The binder, an antibody Fv, covers a mostly helical surface on a bacterial helix-turn-helix conjugative transposon-like domain-containing protein. On one side, a short loop turns between two helices. On the other, a further helix offers leucine and isoleucine side chains bordered by positive charge.

Target: MGMDRNRFRPTLIPYSIIEAAVRGEPDAVRMVLRCYSGYIAALSKRTIRDKRGFSRIQMDIDLFRRLERKLLIIILQFYLD

Starting design: VH: DVQLQESGPSLVKPSQTLSLTCSVTGDSITRDDWSWIRKFPGNRLEYMGYVTNSGNIYYNPSLKSRISITRDTSKNQYYLDLNSVTTEDTATYYCANRLRGYWGQGTLVTVSA VL: DIVLTQSPATLSVTPGNSVSLSCRASQSVSVLLHWYQQKSHESPRLLIKYIEVLASGIPSRFSGSGSGTDFTLSINSVETEDFGMYFCQQTWGHVSTFGGGTKLEIK

Co-folded model of the target and the binder:
């Protein structure tokens, strides 16, 4: 499998930054949040119908915020247990 | 299980240095971040500072001119020195792991002439 | 400094009723908001980490919610053992801060 340099920003984060973020180091946590934002945005897209009945892709902002929180909590909990 | 225990004097005179030791068992202090926190009469908590797993140190700006946090990895201990104390420094002092919820039992330090 | 403002300062409740305690941050702290309980003569006890995750051994009647700057600790059906002080803590900055606390007392 070749590298997909454009697909997952998380695979580009050095282990030392992940380790610091899991310990809750503020600068590392902020870097991880920044790196994951595009991925979370992609997962938050939904197909909806507009008033004319056409299908459109729209960002579900509530889902985006929920996924962001869950992902960050999972990353931060990795070291704590 | 990680356990923390504070030790040091319970009474310090004004203008002296308050010195406390935290003894950590159950984990190496080089593997995590370790804090000092104090609780004043009236139930106000103040975060004083912490030392990282690699030995970097961060202080509460309100204390930066008076506080020193150090560690001795061979003894698995870390330390608090607070210079030039006044009666306003009377508090219960806790050592704690920064994020995992392990706290010492706390030690009351009274600053009195 | 990130200021955490807790309200109310004191909350009187009859055991069996439910309560909510508020913590408001002066700026966003993302998910890095935690809750502690402290009873008389005890060390603080971690209840909730990262807004909503129960710490080990904490009863399910405790729950947390909120986002960014506004956070709530809820206790469903308060028990007599729940009376004491409650503090929120942010760990977004290098130097953490605590709220001023809410005292939960029997009505």
């Amino acid at each position: 499998m070749g590298m997909d340099r454009n697909r997952f920003r998380p695979t580009l984060i050095p282990y030392s930054i992940i380790e610091a973020a899991v310990r809750g180091e503020p600068d590392a946590v902020r870097m991880v949040l920044r790196c994951y934002s595009g991925y979370i945005a992609a997962l938050s897209k939904r197909t909806i119908r507009d008033k004319r009945g056409f299908s459109r892709i729209q960002m579900d902002i509530d889902l985006f915020r929920r996924l962001e929180r869950k992902l960050l909590i999972i990353i931060l909990q990795f070291y704590l247990d | 299980d990680v356990q923390l225990q504070e030790s040091g004097p319970s009474l310090v005179k004004p203008s002296q240095t308050l010195s406390l030791t935290c003894s950590v068992t159950g984990d190496s202090i080089t593997r995590d971040d370790w804090s000092w926190i104090r609780k004043f009469p009236g139930n106000r908590l103040e975060y004083m500072g912490y030392v990282t797993n690699s030995g970097n140190i961060y202080y509460n700006p309100s204390l930066k001119s008076r506080i020193s946090i150090t560690r001795d990895t061979s003894k698995n201990q870390y330390y608090l020195d607070l210079n030039s104390v006044t009666t306003e420094d009377t508090a219960t002092y806790y050592c704690a792991n920064r994020l995992r919820g392990y706290w010492g039992q706390g030690t009351l330090v009274t600053v009195s002439a | 400094d990130i200021v955490l403002t807790q309200s109310p300062a004191t909350l009187s409740v009859t055991p069996g009723n439910s309560v909510s305690l508020s913590c408001r941050a002066s700026q966003s702290v993302s998910v890095l908001l935690h809750w502690y309980q402290q009873k008389s003569h005890e060390s603080p006890r971690l209840l909730i980490k990262y807004i909503e995750v129960l710490a080990s051994g904490i009863p399910s009647r405790f729950s947390g919610s909120g986002s960014g700057t506004d956070f709530t600790l809820s206790i469903n059906s308060v028990e007599t053992e729940d009376f004491g002080m409650y503090f929120c803590q942010q760990t977004w900055g290098h130097v953490s801060t605590f709220g001023g606390g809410t005292k939960l007392e029997i009505k």

Binder residues are marked HC (heavy chain) or LC (light chain) and numbered sequentially along each chain; unmarked residues are the target's. Every structure and outcome here is a computer prediction, and none has been measured.

## Step 1: HC D32Y + HC R100L

HC Asp32, in CDR-H1, only grazes Arg23, while HC Arg100, in CDR-H3, has no lasting target contact. Replacing both is predicted to diminish binding. The variant has no reliable pose, so contacts cannot explain the loss, and the starting design remains the running best.

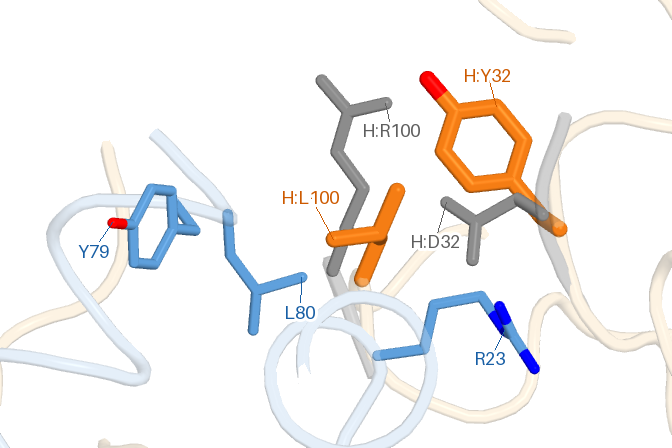
HC D32Y + HC R100L near Arg23, Tyr79 and Leu80, with old side chains gray, new ones orange and target residues blue. Here and below, any dashes link polar atoms that lie close in one sampled model; a bond that most other predictions lack is treated as absent in the text.

## Step 2: HC L99V + LC Y50N

HC Leu99 rests on Gly24, and LC Tyr50, in CDR-L2, lies against Ile73 and Leu76. Predicted binding hardly moves, and the pair is dropped.

HC Val99 meets Arg23 and Tyr79, while LC Asn50 keeps only Leu76. Glu25 gains a hydrogen bond from HC Tyr50 and a salt bridge with HC Arg98, but sits near the like charge of HC Asp33. Gains and losses may cancel.

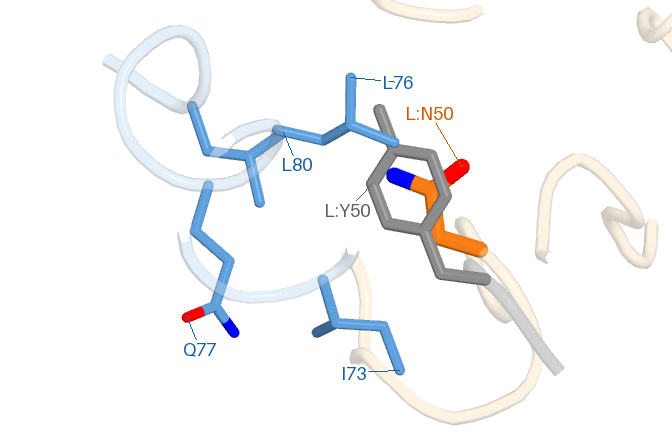
LC Y50N beside Ile73, Leu76, Gln77 and Leu80.

## Step 3: HC D33N

HC Asp33, in CDR-H1, forms a salt bridge with Arg23. With asparagine there, the design is predicted to bind more tightly and becomes the running best.

HC Asn33 lies against Arg23 and hydrogen-bonds to its backbone and to Glu25. HC Tyr50 also bonds to Glu25, though HC Arg98 loses its bond to the Arg23 backbone. In this arrangement, a neutral amide probably suits the nearby glutamate better than an acid does.

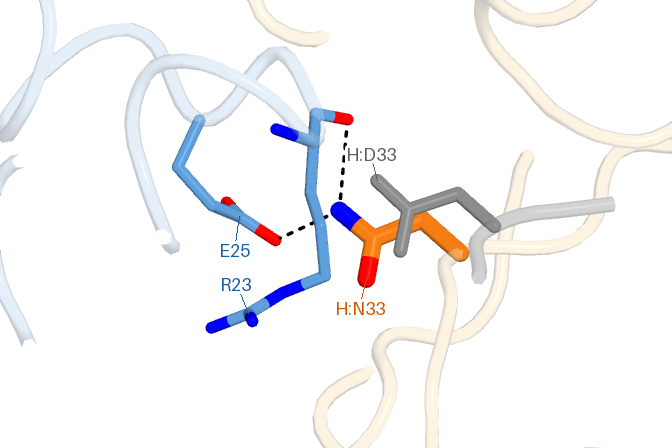
HC D33N with Arg23 and Glu25.

## Step 4: HC Y50A + LC V31N

HC Tyr50, in CDR-H2, hydrogen-bonds to Glu25, and LC Val31, in CDR-L1, nestles against Arg69, Leu72 and Ile73. The modelled interface deteriorates sharply, and the pair is discarded.

No dependable pose emerges. Losing the tyrosine could be responsible, as could putting a polar amide on a greasy patch.

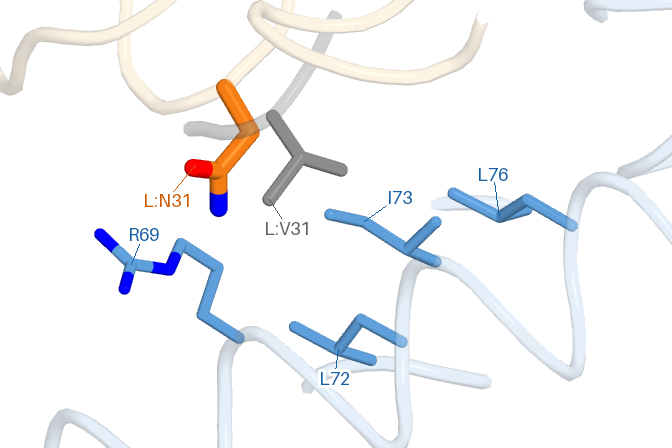
LC V31N laid onto the earlier design's pose, near Arg69, Leu72, Ile73 and Leu76.

## Step 5: HC D32N + LC L32F

HC Asp32 brushes Arg23, and LC Leu32, in CDR-L1, touches Val29. Together the replacements are predicted to boost binding, and both carry forward.

LC Phe32 spans Gly24, Val29 and Leu76, while HC Asn32 makes no consistent contact. HC Thr52 settles against Arg23, HC Asn53 bonds to Glu19, and HC Arg98 regains the Arg23 backbone. The hydrogen bonds from HC Asn33 and HC Tyr50 disappear. A ring linking the loop to the hydrophobic helix is a plausible source of the gain, though neither replacement is tested alone.

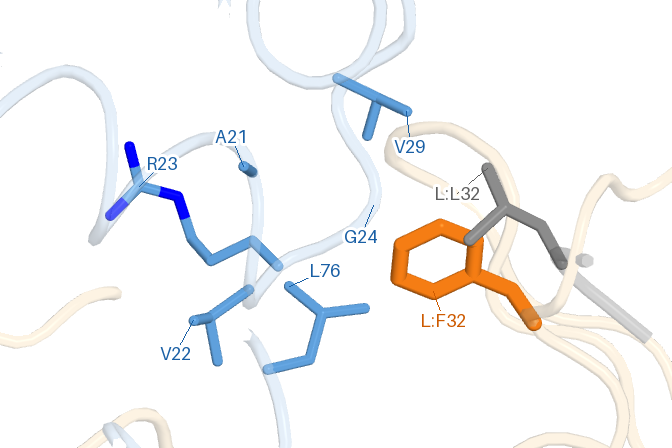
LC L32F among Ala21, Val22, Arg23, Gly24, Val29 and Leu76.

## Step 6: HC N53H + HC L99F

HC Asn53, in CDR-H2, hydrogen-bonds to Glu19, and HC Leu99 contacts Val22 and Leu80. This variant is predicted to bind far more weakly and is set aside.

HC His53 leans on Arg23 without the Glu19 bond, and HC Phe99 retains only Leu80. Arg23 loses its contacts with HC Asn33, HC Thr52 and HC Arg98, suggesting that one or both rings disturb the fit around it.

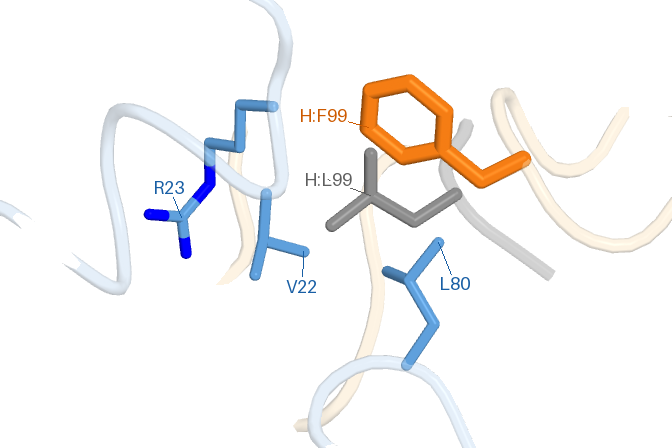
HC L99F near Val22, Arg23 and Leu80.

## Step 7: HC N33D + HC R100K

HC Asn33 sits against Arg23, while HC Arg100 now touches Leu80 and hydrogen-bonds to its backbone. The modelled interface improves, giving a new running best.

The restored HC Asp33 forms its salt bridge with Arg23, and HC Asn53 adds a hydrogen bond there. HC Lys100 keeps only the packing on Leu80. HC Leu99 leaves Val22, and LC Ile51 leaves Arg69. Asparagine had already lost the bonds it made in step 3, so the acid may now be the better partner, although the lysine could also contribute.

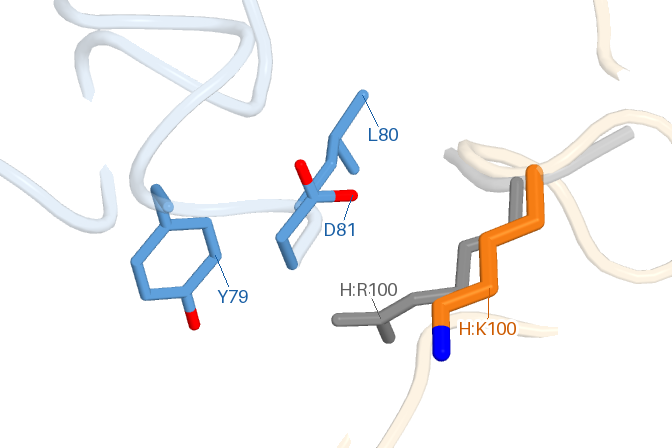
HC R100K beside Tyr79, Leu80 and Asp81.

## Step 8: HC Y50F + LC Y50W

HC Tyr50 now rests against Arg23, and LC Tyr50 covers Ile73, Leu76 and Leu80. The modelled interface is essentially unchanged, so both tyrosines stay.

HC Phe50 holds the same contact, LC Trp50 extends to Gln77, and LC His94 bonds to Glu25. Both sites seem to tolerate another aromatic ring.

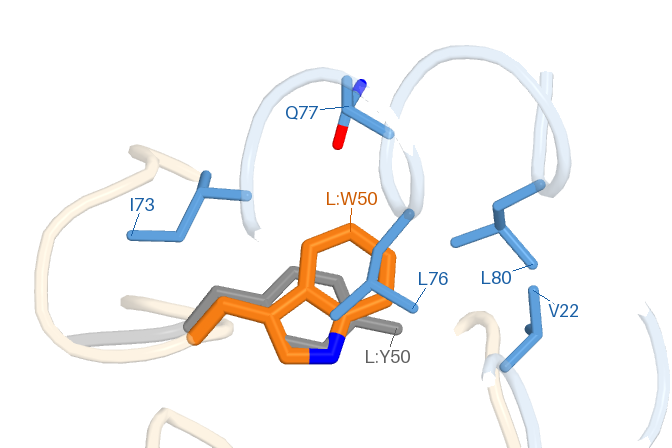
LC Y50W with Val22, Ile73, Leu76, Gln77 and Leu80.

## Step 9: LC G93L

LC Gly93, in CDR-L3, makes a backbone-to-backbone hydrogen bond with Gly24. Leucine here is predicted to diminish binding and is not kept.

The bond vanishes, and LC Leu93 finds no stable contact. New contacts elsewhere (HC Leu99 with Val22, LC Trp92 with Gly24, LC His94 with Glu25) fail to compensate. Glycine probably lets the two backbones approach closely.

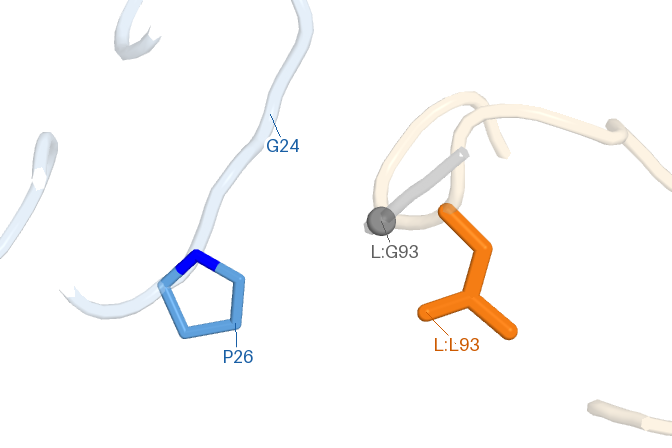
LC G93L near Gly24 and Pro26.

## Step 10: LC S30R + LC F32G

In CDR-L1, LC Ser30 skims Leu72, while LC Phe32 bridges Gly24, Val29 and Leu76. Predicted binding falls steeply, leaving the running best in place.

The pose is too uncertain to read contacts from. Removing the ring would be expected to leave a hydrophobic gap, but the added arginine may also hurt.

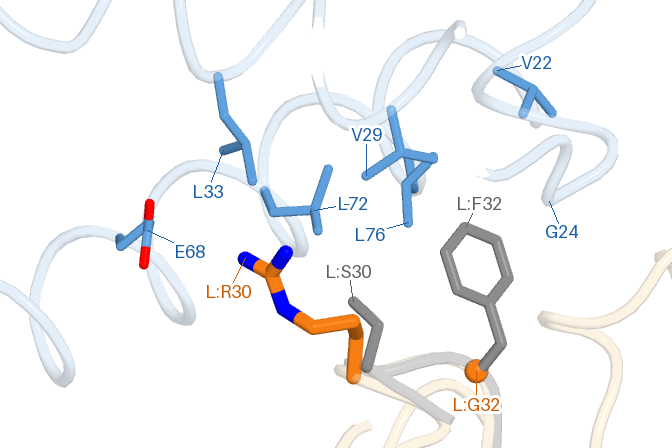
LC S30R + LC F32G laid onto the earlier design's pose, with Val22, Gly24, Val29, Leu33, Glu68, Leu72 and Leu76.

## Step 11: HC R98Y + LC G93V

HC Arg98, in CDR-H3, bonds to the backbone of Arg23, and LC Gly93 to that of Gly24. With both replaced, the design is predicted to bind much more weakly and goes no further.

HC Tyr98 has no persistent contact, and LC Val93 touches Pro26 instead. Two neighboring backbone anchors go at once, and their shares in the loss cannot be separated.

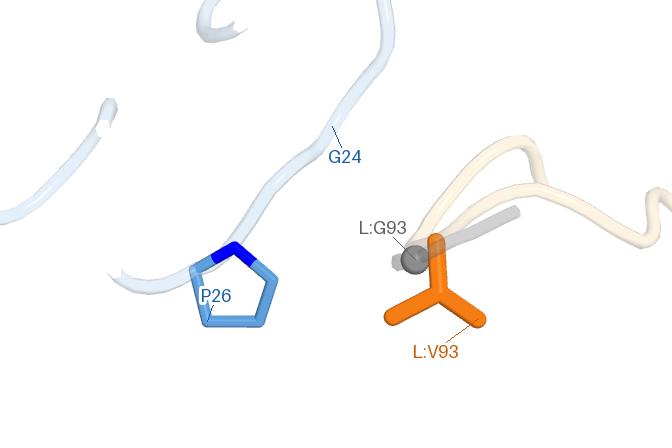
LC G93V beside Gly24 and Pro26.

## Step 12: LC G93I

This replacement changes only LC Gly93, the backbone partner of Gly24. The modelled interface deteriorates severely, and glycine stays.

LC Ile93 meets Pro26 and LC Trp92 reaches Gly24, but the backbone bond is gone. Leucine, valine and isoleucine all lose it, which suggests that bulk here keeps the loops from pairing.

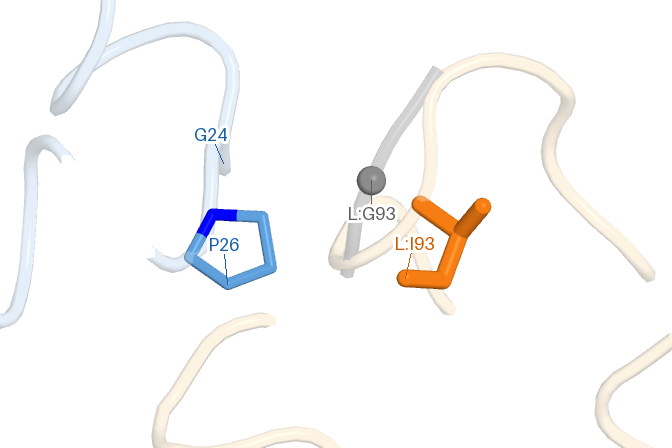
LC G93I next to Gly24 and Pro26.

## Step 13: HC T52I + LC W92R

HC Thr52, in CDR-H2, contacts Arg23, and LC Trp92, in CDR-L3, covers Pro26 and Val29. The pair is predicted to diminish binding and is left behind.

HC Ile52 still meets Arg23, whereas LC Arg92 only grazes Gly24 and Pro26. Losing the broad tryptophan face on nonpolar residues is the likelier cause, though it is not isolated.

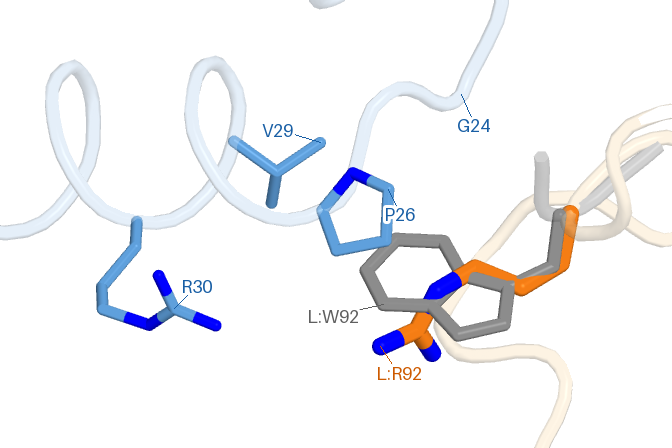
LC W92R near Gly24, Pro26, Val29 and Arg30.

## Step 14: HC T52Q

HC Thr52 lies alongside Arg23. Glutamine leaves predicted binding about level, and threonine is retained.

HC Gln52 preserves the contact. HC Leu99 reaches Arg23 and LC Ile51 reaches Arg69, while HC Asn53 loses its bond to Glu19, apparently an even trade.

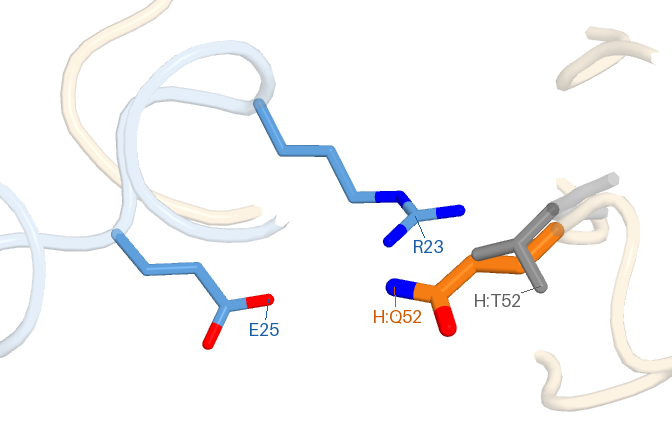
HC T52Q with Arg23 and Glu25.

## Step 15: HC Y50I + LC F32L

HC Tyr50 flanks Arg23, and LC Phe32 touches Gly24, Val29 and Leu76. Exchanging both rings for branched side chains is predicted to diminish binding greatly, so neither replacement is adopted.

The pose shifts. HC Ile50 has no firm contact, and LC Leu32 reaches only Val29. HC Asn53 and HC Arg98 trade hydrogen bonds for packing around the target's loop, and HC Thr52 leaves Arg23. One or both rings probably help seat the binder.

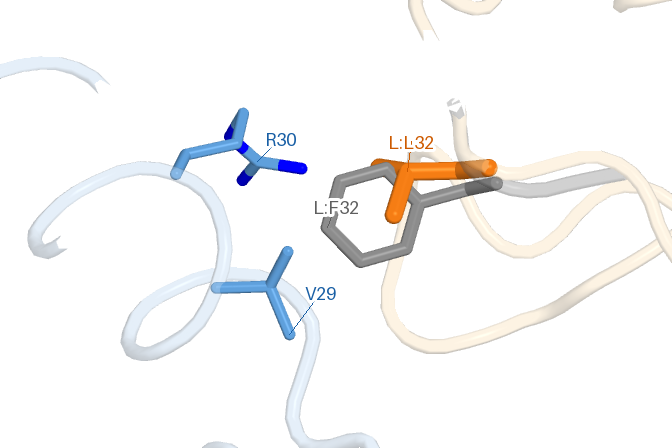
LC F32L near Val29 and Arg30, with the old binder laid onto the new pose.

## What this target wants

The overall best is the design from step 7, which differs from the start by HC D32N + HC R100K + LC L32F. It is predicted to bind far more tightly than the start, and its interface is modelled with confidence.

Final design: VH: DVQLQESGPSLVKPSQTLSLTCSVTGDSITRNDWSWIRKFPGNRLEYMGYVTNSGNIYYNPSLKSRISITRDTSKNQYYLDLNSVTTEDTATYYCANRLKGYWGQGTLVTVSA VL: DIVLTQSPATLSVTPGNSVSLSCRASQSVSVFLHWYQQKSHESPRLLIKYIEVLASGIPSRFSGSGSGTDFTLSINSVETEDFGMYFCQQTWGHVSTFGGGTKLEIK

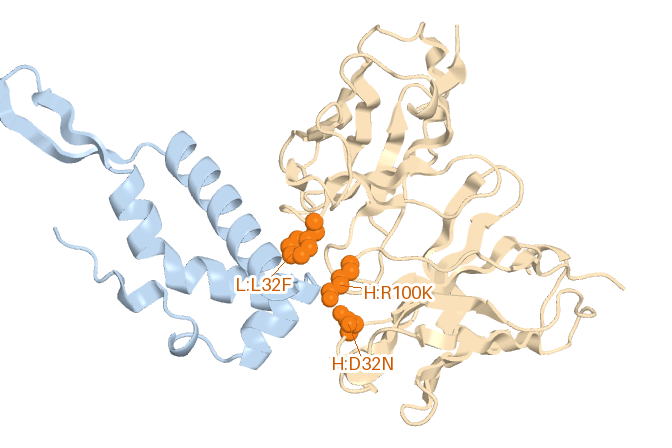
The whole final complex, with the target pale blue, the binder pale orange and side chains that differ from the start as orange spheres.

The predictions favor surrounding Arg23, with an acid at HC 33 for the salt bridge, an aromatic ring at HC 50, asparagine at HC 53 reaching both Arg23 and Glu19, and arginine at HC 98 holding the backbone. The preference at HC 33 appears to depend on context, while HC 52 accepts threonine or glutamine. Next door, Gly24 is best met by glycine at LC 93.

On the nonpolar surface, the models favor phenylalanine at LC 32 between Val29 and Leu76, tryptophan at LC 92 over Pro26 and Val29, and valine at LC 31 against Leu72 and Ile73. LC 50 covers the same helix but seems more forgiving. HC Leu99 and HC Lys100 meet Leu80, and LC Glu52 pairs with Lys70.

The clearest thing to avoid is a bulky side chain at LC 93. Paired replacements also argue, less directly, against removing the rings at HC 50, LC 32 or LC 92, making LC 31 polar, or crowding HC 53, HC 98 and HC 99 with new rings.